The target is the bromodomain of human BAZ1A, also called ACF1, a subunit of chromatin remodelling complexes.

Target sequence: GGVHELSAFEQLVVELVRHDDSWPFLKLVSKIQVPDYYDIIKKPIALNIIREKVNKCEYKLASEFIDDIELMFSNCFEYNPRNTSEAKAGTRLQAFFHIQAQKL

The binder was an antibody Fv, which began as: VH: QVQLQESGPGLVKPSQTLSLTCTVSGYSISSGYYWHWIRQHPGKGLEWIGYIHHEGDTDYNPSLKSLVTISADTSKNQFSLKLSSVTAADTAVYYCARQGKYTWGSRYYMDVWGQGTTVTVSS VL: DIQMTQSPSSVSASVGDRVTITCKASQSIRSYVAWYQQKPGKAPEPLIYDASSLESGVPSRFSGSGSGTDFTLTISSLQPEDFATYYCQQSYSEPYTFGQGTKLEIK

Backbone model:
């Protein structure tokens, strides 16, 4: 995307990071603390990585940016049962993201 | 500094509704965090009752779900517990608590607690 | 529901002793364990979160370890002010549950 789209991506990522339910998504899950995570999740991603990709202009299309954000949530729901703290946080943050993404 | 204080009646008769209020100072409850109720039975451990999220969502212990309502009054900076149809088994010290925010690796714990209020259910 | 089984139920020890309290989860809860100290007539206070992270202001003689199902709280050199009941808590899934408590008494 153009410079306008990259600025919008950055603003959206900042809003996600500031949200109270961002805590499971701020950085990659620790292999030491969660040894089986990477046996199950093959395409790990987190907000800090997405923010870096925005800063480096690695997203050519808005759909690529949206796909990474949705992958982040999909990983959360795949790894975490529905009644867990992570899954509940993911549900709320994803709903917030959908509202904010309408502004793209 | 954030402080939590429980208030409500100390004695409730069986079959009545227990109603407790937690008053929060030092932070607006609509601005962040999860706000919990937890009780401690005499001579026993702690039992999680439920929470209200700062945006209004609630979740409750399934063992109590049909009997419990947690609500917030943001104008008074309070959140409340109602527990219907109480029995002697509901005699406990009731705490309100705030769930701590996290850095990497999560803080799934209650970082600030009220002082507790004793509720006795007796005829 | 995830059951948290704490042991021992009570321990009597002398100042300076090393004390270890264990908590066992009925299923894997990753590292989602907190430990609390409760003195008589007071609310619980956090000591450890995320299994091994020390809460701000907690003395370094307290430490936590474990992952999966088996967790420990260790006091490396017991002090008189450590007289209390200790609880573990899982926050992996709702309902959040606590151990039955360990009462620490100083001889």
């Amino acid at each position: 995307g153009g410079v306008h789209e990259l600025s919008a991506f950055e603003q959206l990522v900042v809003e996600l990071v500031r949200h109270d339910d961002s805590w499971p998504f701020l950085k990659l899950v620790s292999k030491i603390q969660v040894p089986d995570y990477y046996d199950i999740i093959k395409k790990p991603i987190a907000l800090n990585i997405i923010r870096e990709k925005v800063n480096k202009c690695e997203y050519k299309l808005a759909s690529e940016f949206i796909d990474d954000i949705e992958l982040m949530f999909s990983n959360c729901f795949e790894y975490n049962p529905r009644n867990t703290s992570e899954a509940k946080a993911g549900t709320r943050l994803q709903a917030f993201f959908h509202i904010q993404a309408q502004k793209l | 500094q954030v402080q939590l204080q429980e208030s409500g009646p100390g004695l409730v008769k069986p079959s009545q509704t227990l109603s407790l209020t937690c008053t929060v100072s030092g932070y607006s409850i609509s601005s962040g965090y999860y706000w919990h109720w937890i009780r401690q039975h005499p001579g026993k451990g702690l039992e999680w009752i439920g929470y209200i999220h700062h945006e209004g969502d609630t979740d409750y212990n399934p063992s109590l779900k049909s009997l419990v309502t947690i609500s917030a009054d943001t104008s008074k900076n309070q959140f409340s517990l109602k527990l219907s149809s109480v029995t002697a088994a509901d005699t406990a010290v009731y705490y309100c608590a705030r769930q701590g925010k996290y850095t990497w690796g999560s803080r799934y714990y209650m970082d600030v607690w009220g002082q507790g209020t004793t509720v006795t259910v007796s005829s | 529901d995830i059951q948290m089984t704490q042991s021992p139920s009570s321990v009597s020890a002398s100042v300076g002793d090393r004390v270890t309290i264990t908590c066992k989860a009925s299923q894997s809860i990753r590292s989602y364990v907190a430990w609390y100290q409760q003195k008589p007539g007071k609310a619980p206070e956090p000591l450890i979160y995320d299994a091994s992270s020390l809460e701000s202001g907690v003395p370094s003689r307290f430490s936590g370890s474990g992952s999966g199902t088996d967790f420990t709280l260790t006091i490396s050199s017991l002090q008189p002010e450590d007289f209390a009941t200790y609880y573990c808590q899982q926050s992996y899934s709702e309902p959040y549950t606590f151990g039955q408590g360990t009462k620490l008494e100083i001889k």

The site joins two stretches of the target. One is a loop region with acidic D20 and D21, aromatic W23 and, further along, L26, Q33 and V34. The other runs from loop residues N83 and T84 into a helix bearing S85, E86, K88 and R92. Numbering is sequential along each chain rather than by an antibody scheme, and antibody residues are marked heavy or light. All structures and effects on binding described here were computed, not measured.

The starting antibody had no reliably predicted position on the target. It served as the working design until a variant outperformed it.

The first trial combined heavy H53P, heavy Y102S and light D50H, and the modelled interaction stayed just as poor. Neither version settled into a credible pose, so there were no contacts to compare. The mutations were dropped.

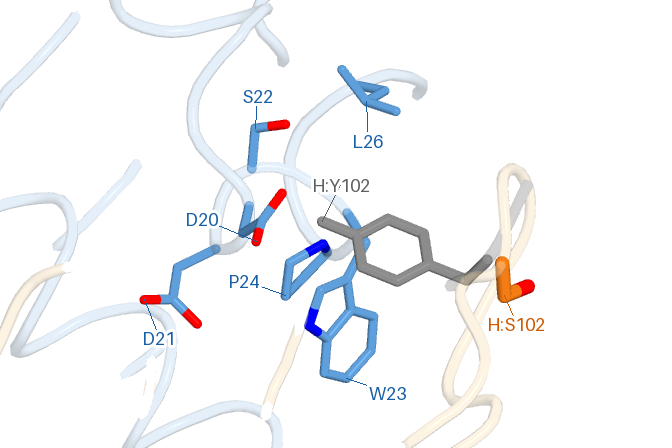
Heavy Y102S with target D20, D21, W23 and L26, with the old side chain in gray, the new one in orange and target residues in blue. These views use one predicted model apiece and draw its polar contacts as dashes; the text follows the consensus of the predictions, so the two can differ.

The second trial introduced heavy Y51S, H54R, E55S and R107L. The modelled interaction became far stronger, and a defined pose emerged. In CDR-H2, heavy R54 formed a salt bridge with target D20, while heavy S51 and S55 made no consistent contact. In CDR-H3, heavy L107 lay against target W23. A positive charge suits an aspartate, and a leucine suits an indole ring, but no single mutation could be credited. All four entered the working design.

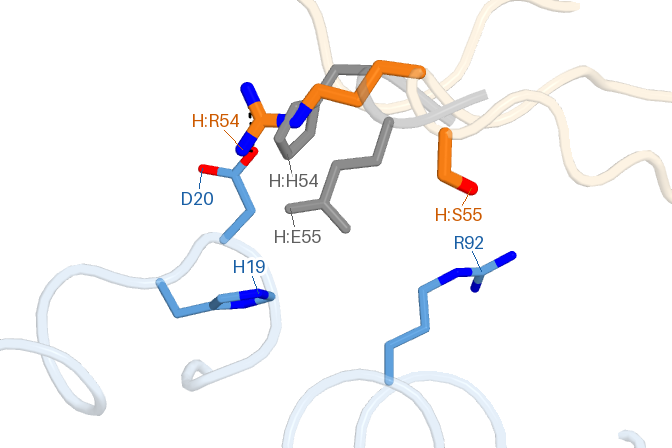
Heavy H54R and E55S with target H19, D20 and R92.

Heavy K101Y and S106H came next, and the modelled interaction weakened. Neither original CDR-H3 residue had a steady contact to lose, yet the pose became uncertain. Two added rings may have crowded or reshaped the loop, though the contacts offered no explanation. Neither mutation was kept.

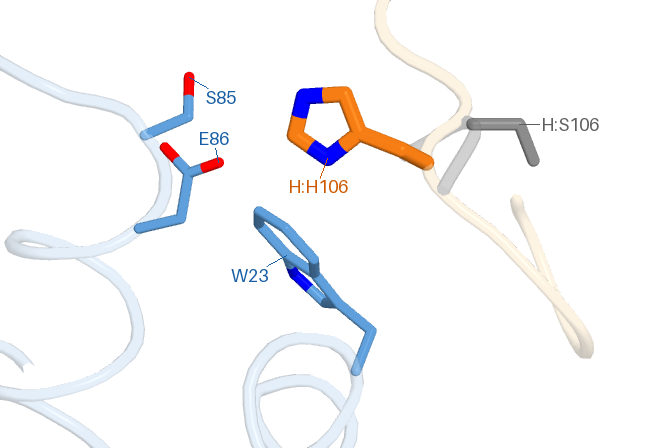
Heavy S106H with target W23, S85 and E86.

Light Y92W, tried alone, also made the modelled interaction weaker. This CDR-L3 tyrosine had rested against target T84 and used its backbone to hydrogen bond with target S85. With tryptophan, the antibody could no longer be placed reliably. The larger ring may have fitted poorly where the two backbones met, and tyrosine was retained.

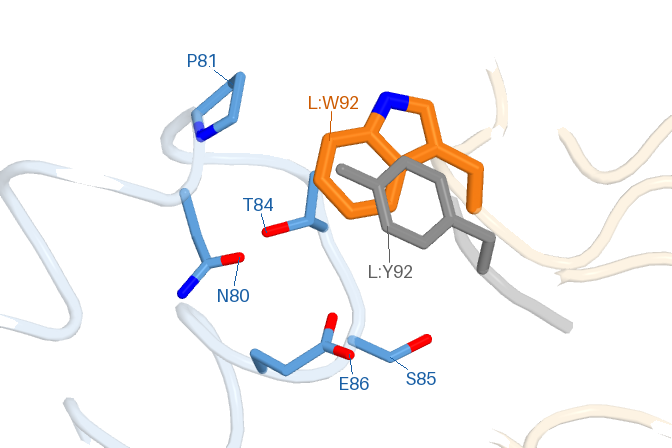
Light Y92W with target T84, S85 and E86.

With heavy W104G, the modelled interaction grew stronger. The CDR-H3 tryptophan had packed against target L26 and K27, whereas glycine only grazed L26. Hydrogen bonds appeared elsewhere, from heavy S55 to target R92 and from light Y96 to target K88. Removing bulk or adding flexibility may have let the antibody sit better against the helix, outweighing the lost packing. The mutation was carried forward.

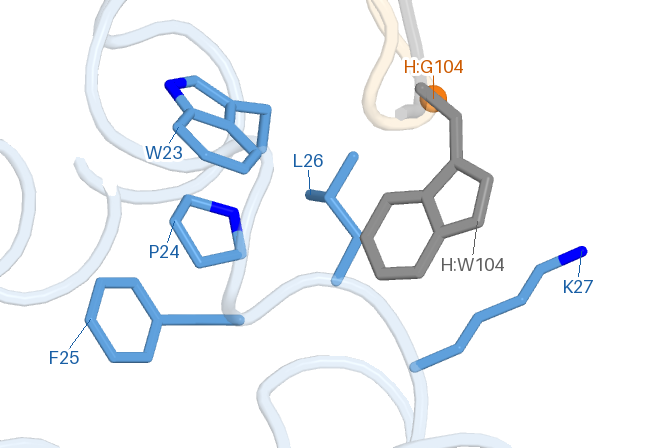
Heavy W104G with target W23, L26 and K27.

The sixth trial paired heavy K101Y with light E94T and gave a weaker modelled interaction. In the working design, heavy K101 now formed a salt bridge with target D20, and tyrosine made no steady contact in its place. Light T94 kept the backbone hydrogen bonds to target N83, but replaced the glutamate's packing and salt bridge at target K88 with a hydrogen bond. Among other shifts, heavy Y33 gained a hydrogen bond to target R92, while heavy D57 lost its salt bridge there. Giving up several charge pairs at once was a plausible cause, and the variant was set aside.

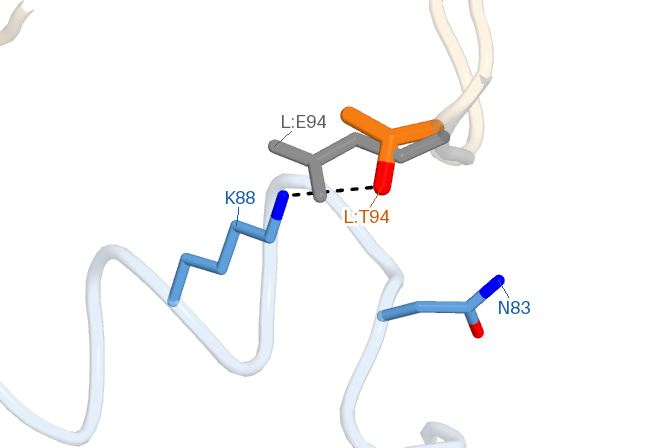
Light E94T with target N83 and K88.

On its own, heavy K101Y again weakened the modelled interaction. Here the tyrosine packed against target D20 and hydrogen bonded to it, but a neutral ring could not reproduce the lysine's charge pairing. Light Y32 also lost contact with target W23, and light Y96 lost its bond to target K88. This mutation was thus unfavorable by itself, which left the effect of light E94T unresolved. Lysine stayed.

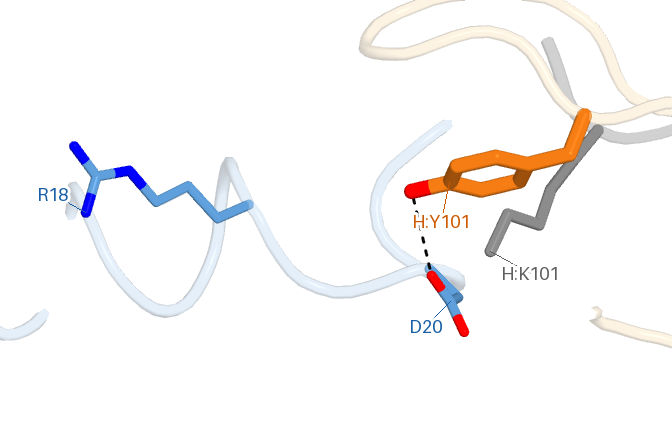
Heavy K101Y with target R18 and D20.

The eighth trial, heavy Y108L, strengthened the modelled interaction. Leucine packed against target W23 and S85, as tyrosine had, while heavy L107 and light Y32 lost their contacts with W23. The contacts alone did not explain the gain, although a smaller aliphatic side chain may have fitted this spot more comfortably. The leucine joined the working design.

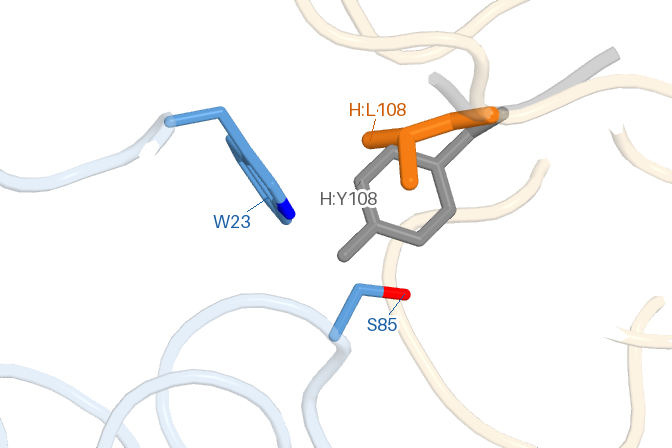
Heavy Y108L with target W23 and S85.

When heavy Y102E and L108F were made together, the modelled interaction got weaker. Heavy position 102 had no regular target partner before or after. The phenylalanine still met target W23 but no longer S85. Although some contacts formed elsewhere, heavy Y33 lost its packing against target D21, and heavy Y34 its hydrogen bond to target R92. The restored ring might have shifted the fit, but the new charge could also have mattered. Both mutations were discarded.

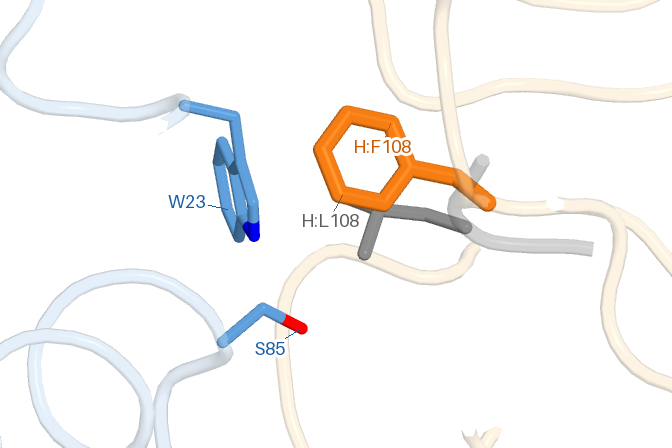
Heavy L108F with target W23 and S85.

Heavy R54E, a charge reversal, left the modelled interaction about the same. The arginine's packing and salt bridge with target D20 gave way to two negative charges close together, which would ordinarily be unfavorable. The contacts did not explain this tolerance, but it suggested that the salt bridge contributed little overall. The working design kept arginine.

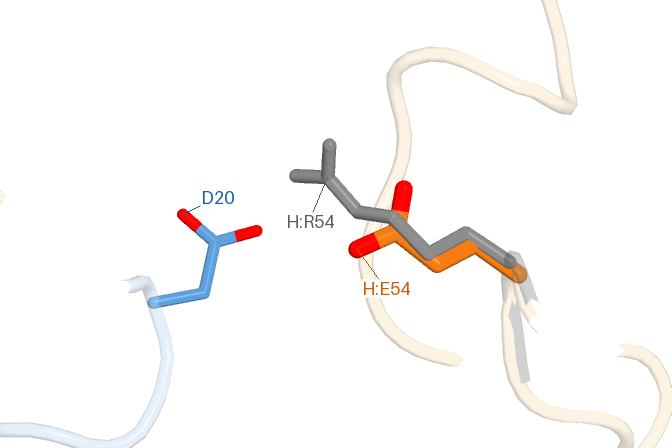
Heavy R54E with target D20.

The eleventh trial brought together heavy T103W, light S93A and light E94T, and the modelled interaction became slightly stronger. Neither residue at heavy position 103 touched the target consistently, and light A93 lay against target N83 and T84 as serine had. Light T94 again exchanged the salt bridge to target K88 for a hydrogen bond. It also preserved the bonds to target N83 and added one to that residue's backbone. Meanwhile, heavy S55 lost its hydrogen bond to target R92, and heavy D57 its packing there. Closer pairing with the target loop may have helped, but the small gain belonged to the three mutations together, and all were adopted.

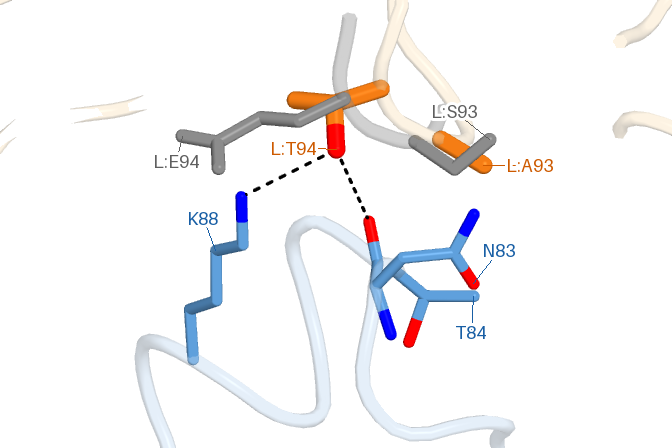
Light S93A and E94T with target N83, T84 and K88.

Combining heavy S106M, heavy L108F and light S31T produced a weaker modelled interaction. Both new heavy side chains still reached target W23, while light position 31 lost its faint contact with target Q33. Heavy D59 gained packing against target K88, but light T94 lost its hydrogen bond there, and heavy Y33 stopped packing against target D20 and D21. Extra bulk beside the tryptophan may have disturbed these contacts. The working design was unchanged.

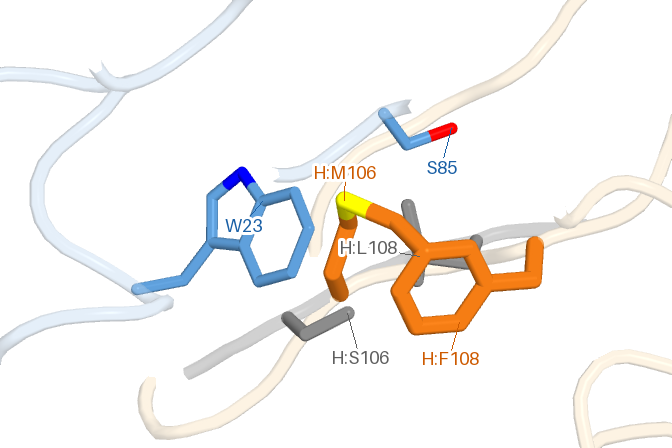
Heavy S106M and L108F with target W23 and S85.

Heavy S106F was then tested alone, and the modelled interaction weakened. Serine had sat against target W23, but phenylalanine found no stable contact, and added packing between heavy D59 and target K88 did not compensate. A nearby tryptophan did not guarantee aromatic stacking. This position appeared to suit a small side chain, and serine remained.

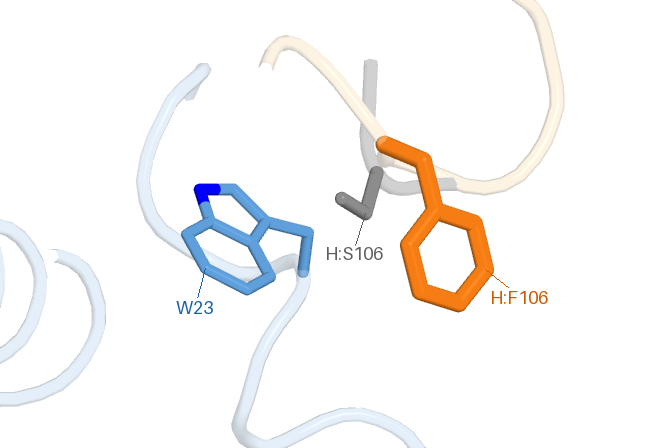
Heavy S106F with target W23.

In the fourteenth trial, heavy G105T, S106F and L108F made the modelled interaction weaker. Threonine lost the glycine's glancing contact with target W23, although both phenylalanines packed against that residue. Heavy F108 also reached target S85, and heavy K101 gained hydrogen bonds to the backbone of target H19 and D20. These additions did not account for the outcome, which may have reflected strain in a bulkier loop. None of the mutations was kept.

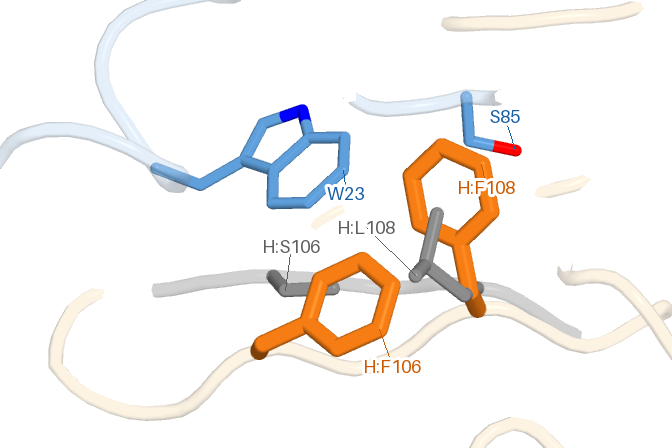
Heavy S106F and L108F with target W23 and S85.

With heavy G105S accompanying heavy S106F and L108F, the modelled interaction became far weaker. The new serine only brushed target D20 and W23. Both phenylalanines still lay against W23, as light Y32 now did too, so the contacts left the size of the drop unexplained. Every variant with heavy F108 had fared worse, although that mutation was never isolated. This set was also dropped.

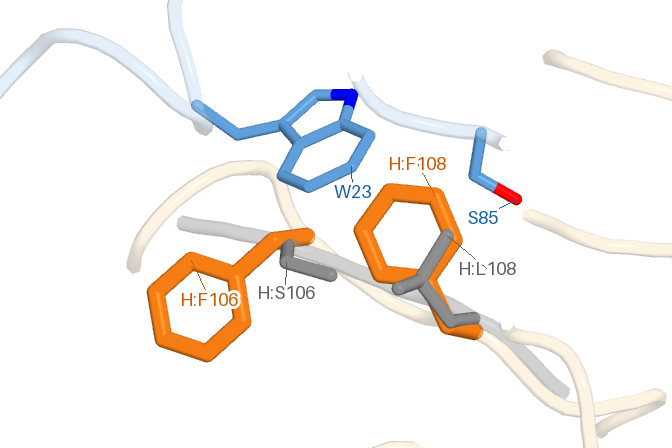
Heavy S106F and L108F, shown with target residues W23 and S85.

Pairing heavy D59Q with light A93N weakened the modelled interaction greatly. Heavy D59 had formed a salt bridge with target K88, and light A93 had fitted against target N83 and T84. After the mutations, no dependable pose remained. Loss of the charge, crowding of the CDR-L3 contact, or both could have been responsible. Neither mutation was retained.

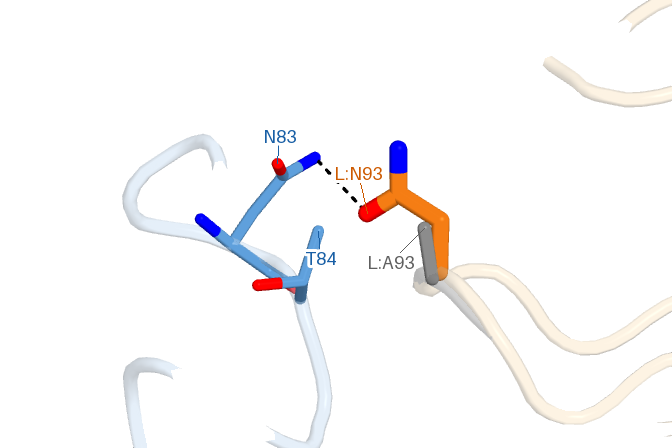
Light A93N with target N83 and T84.

The best design overall was the one from the eleventh trial, carrying heavy Y51S, H54R, E55S, T103W, W104G, R107L and Y108L, with light S93A and E94T. Its modelled interaction was far stronger than that of the starting antibody, although the interface was predicted with only moderate confidence.

Final sequences: VH: QVQLQESGPGLVKPSQTLSLTCTVSGYSISSGYYWHWIRQHPGKGLEWIGSIHRSGDTDYNPSLKSLVTISADTSKNQFSLKLSSVTAADTAVYYCARQGKYWGGSLLYMDVWGQGTTVTVSS VL: DIQMTQSPSSVSASVGDRVTITCKASQSIRSYVAWYQQKPGKAPEPLIYDASSLESGVPSRFSGSGSGTDFTLTISSLQPEDFATYYCQQSYATPYTFGQGTKLEIK

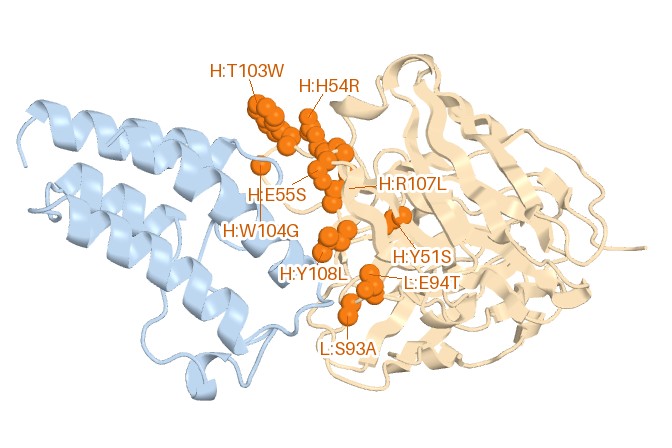
The whole final complex, with the target in pale blue, the antibody in pale orange and side chains that differ from the start as orange spheres.

Against this target, the predictions favored a CDR-L3 lying closely along target N83, T84 and S85. Light S91, Y92 and T94 supplied backbone hydrogen bonds, light A93 offered a small packing side chain, and light Y96 bonded to target S85. The helix was met by complementary charges and polar rings: heavy D59 paired with target K88, light R30 and Y32 engaged target E86, and heavy Y33, Y34 and H53 hydrogen bonded to target R92. Heavy Y33 also reached target D20, D21 and W23. Most of these roles were read from the predicted structure rather than tested singly.

Around target W23 and L26, the predictions favored a compact CDR-H3, with glycine at heavy 104, serine at heavy 106 and leucine at heavy 108. Glycine at heavy 105 was supported only by combined mutations. Near target D20, lysine was preferred to tyrosine at heavy 101, although its salt bridge was not among the final contacts, while heavy 54 tolerated either charge. The changes to avoid were large rings at heavy 104, 106 and 108, tryptophan at light 92, and neutralizing heavy D59 while enlarging light A93.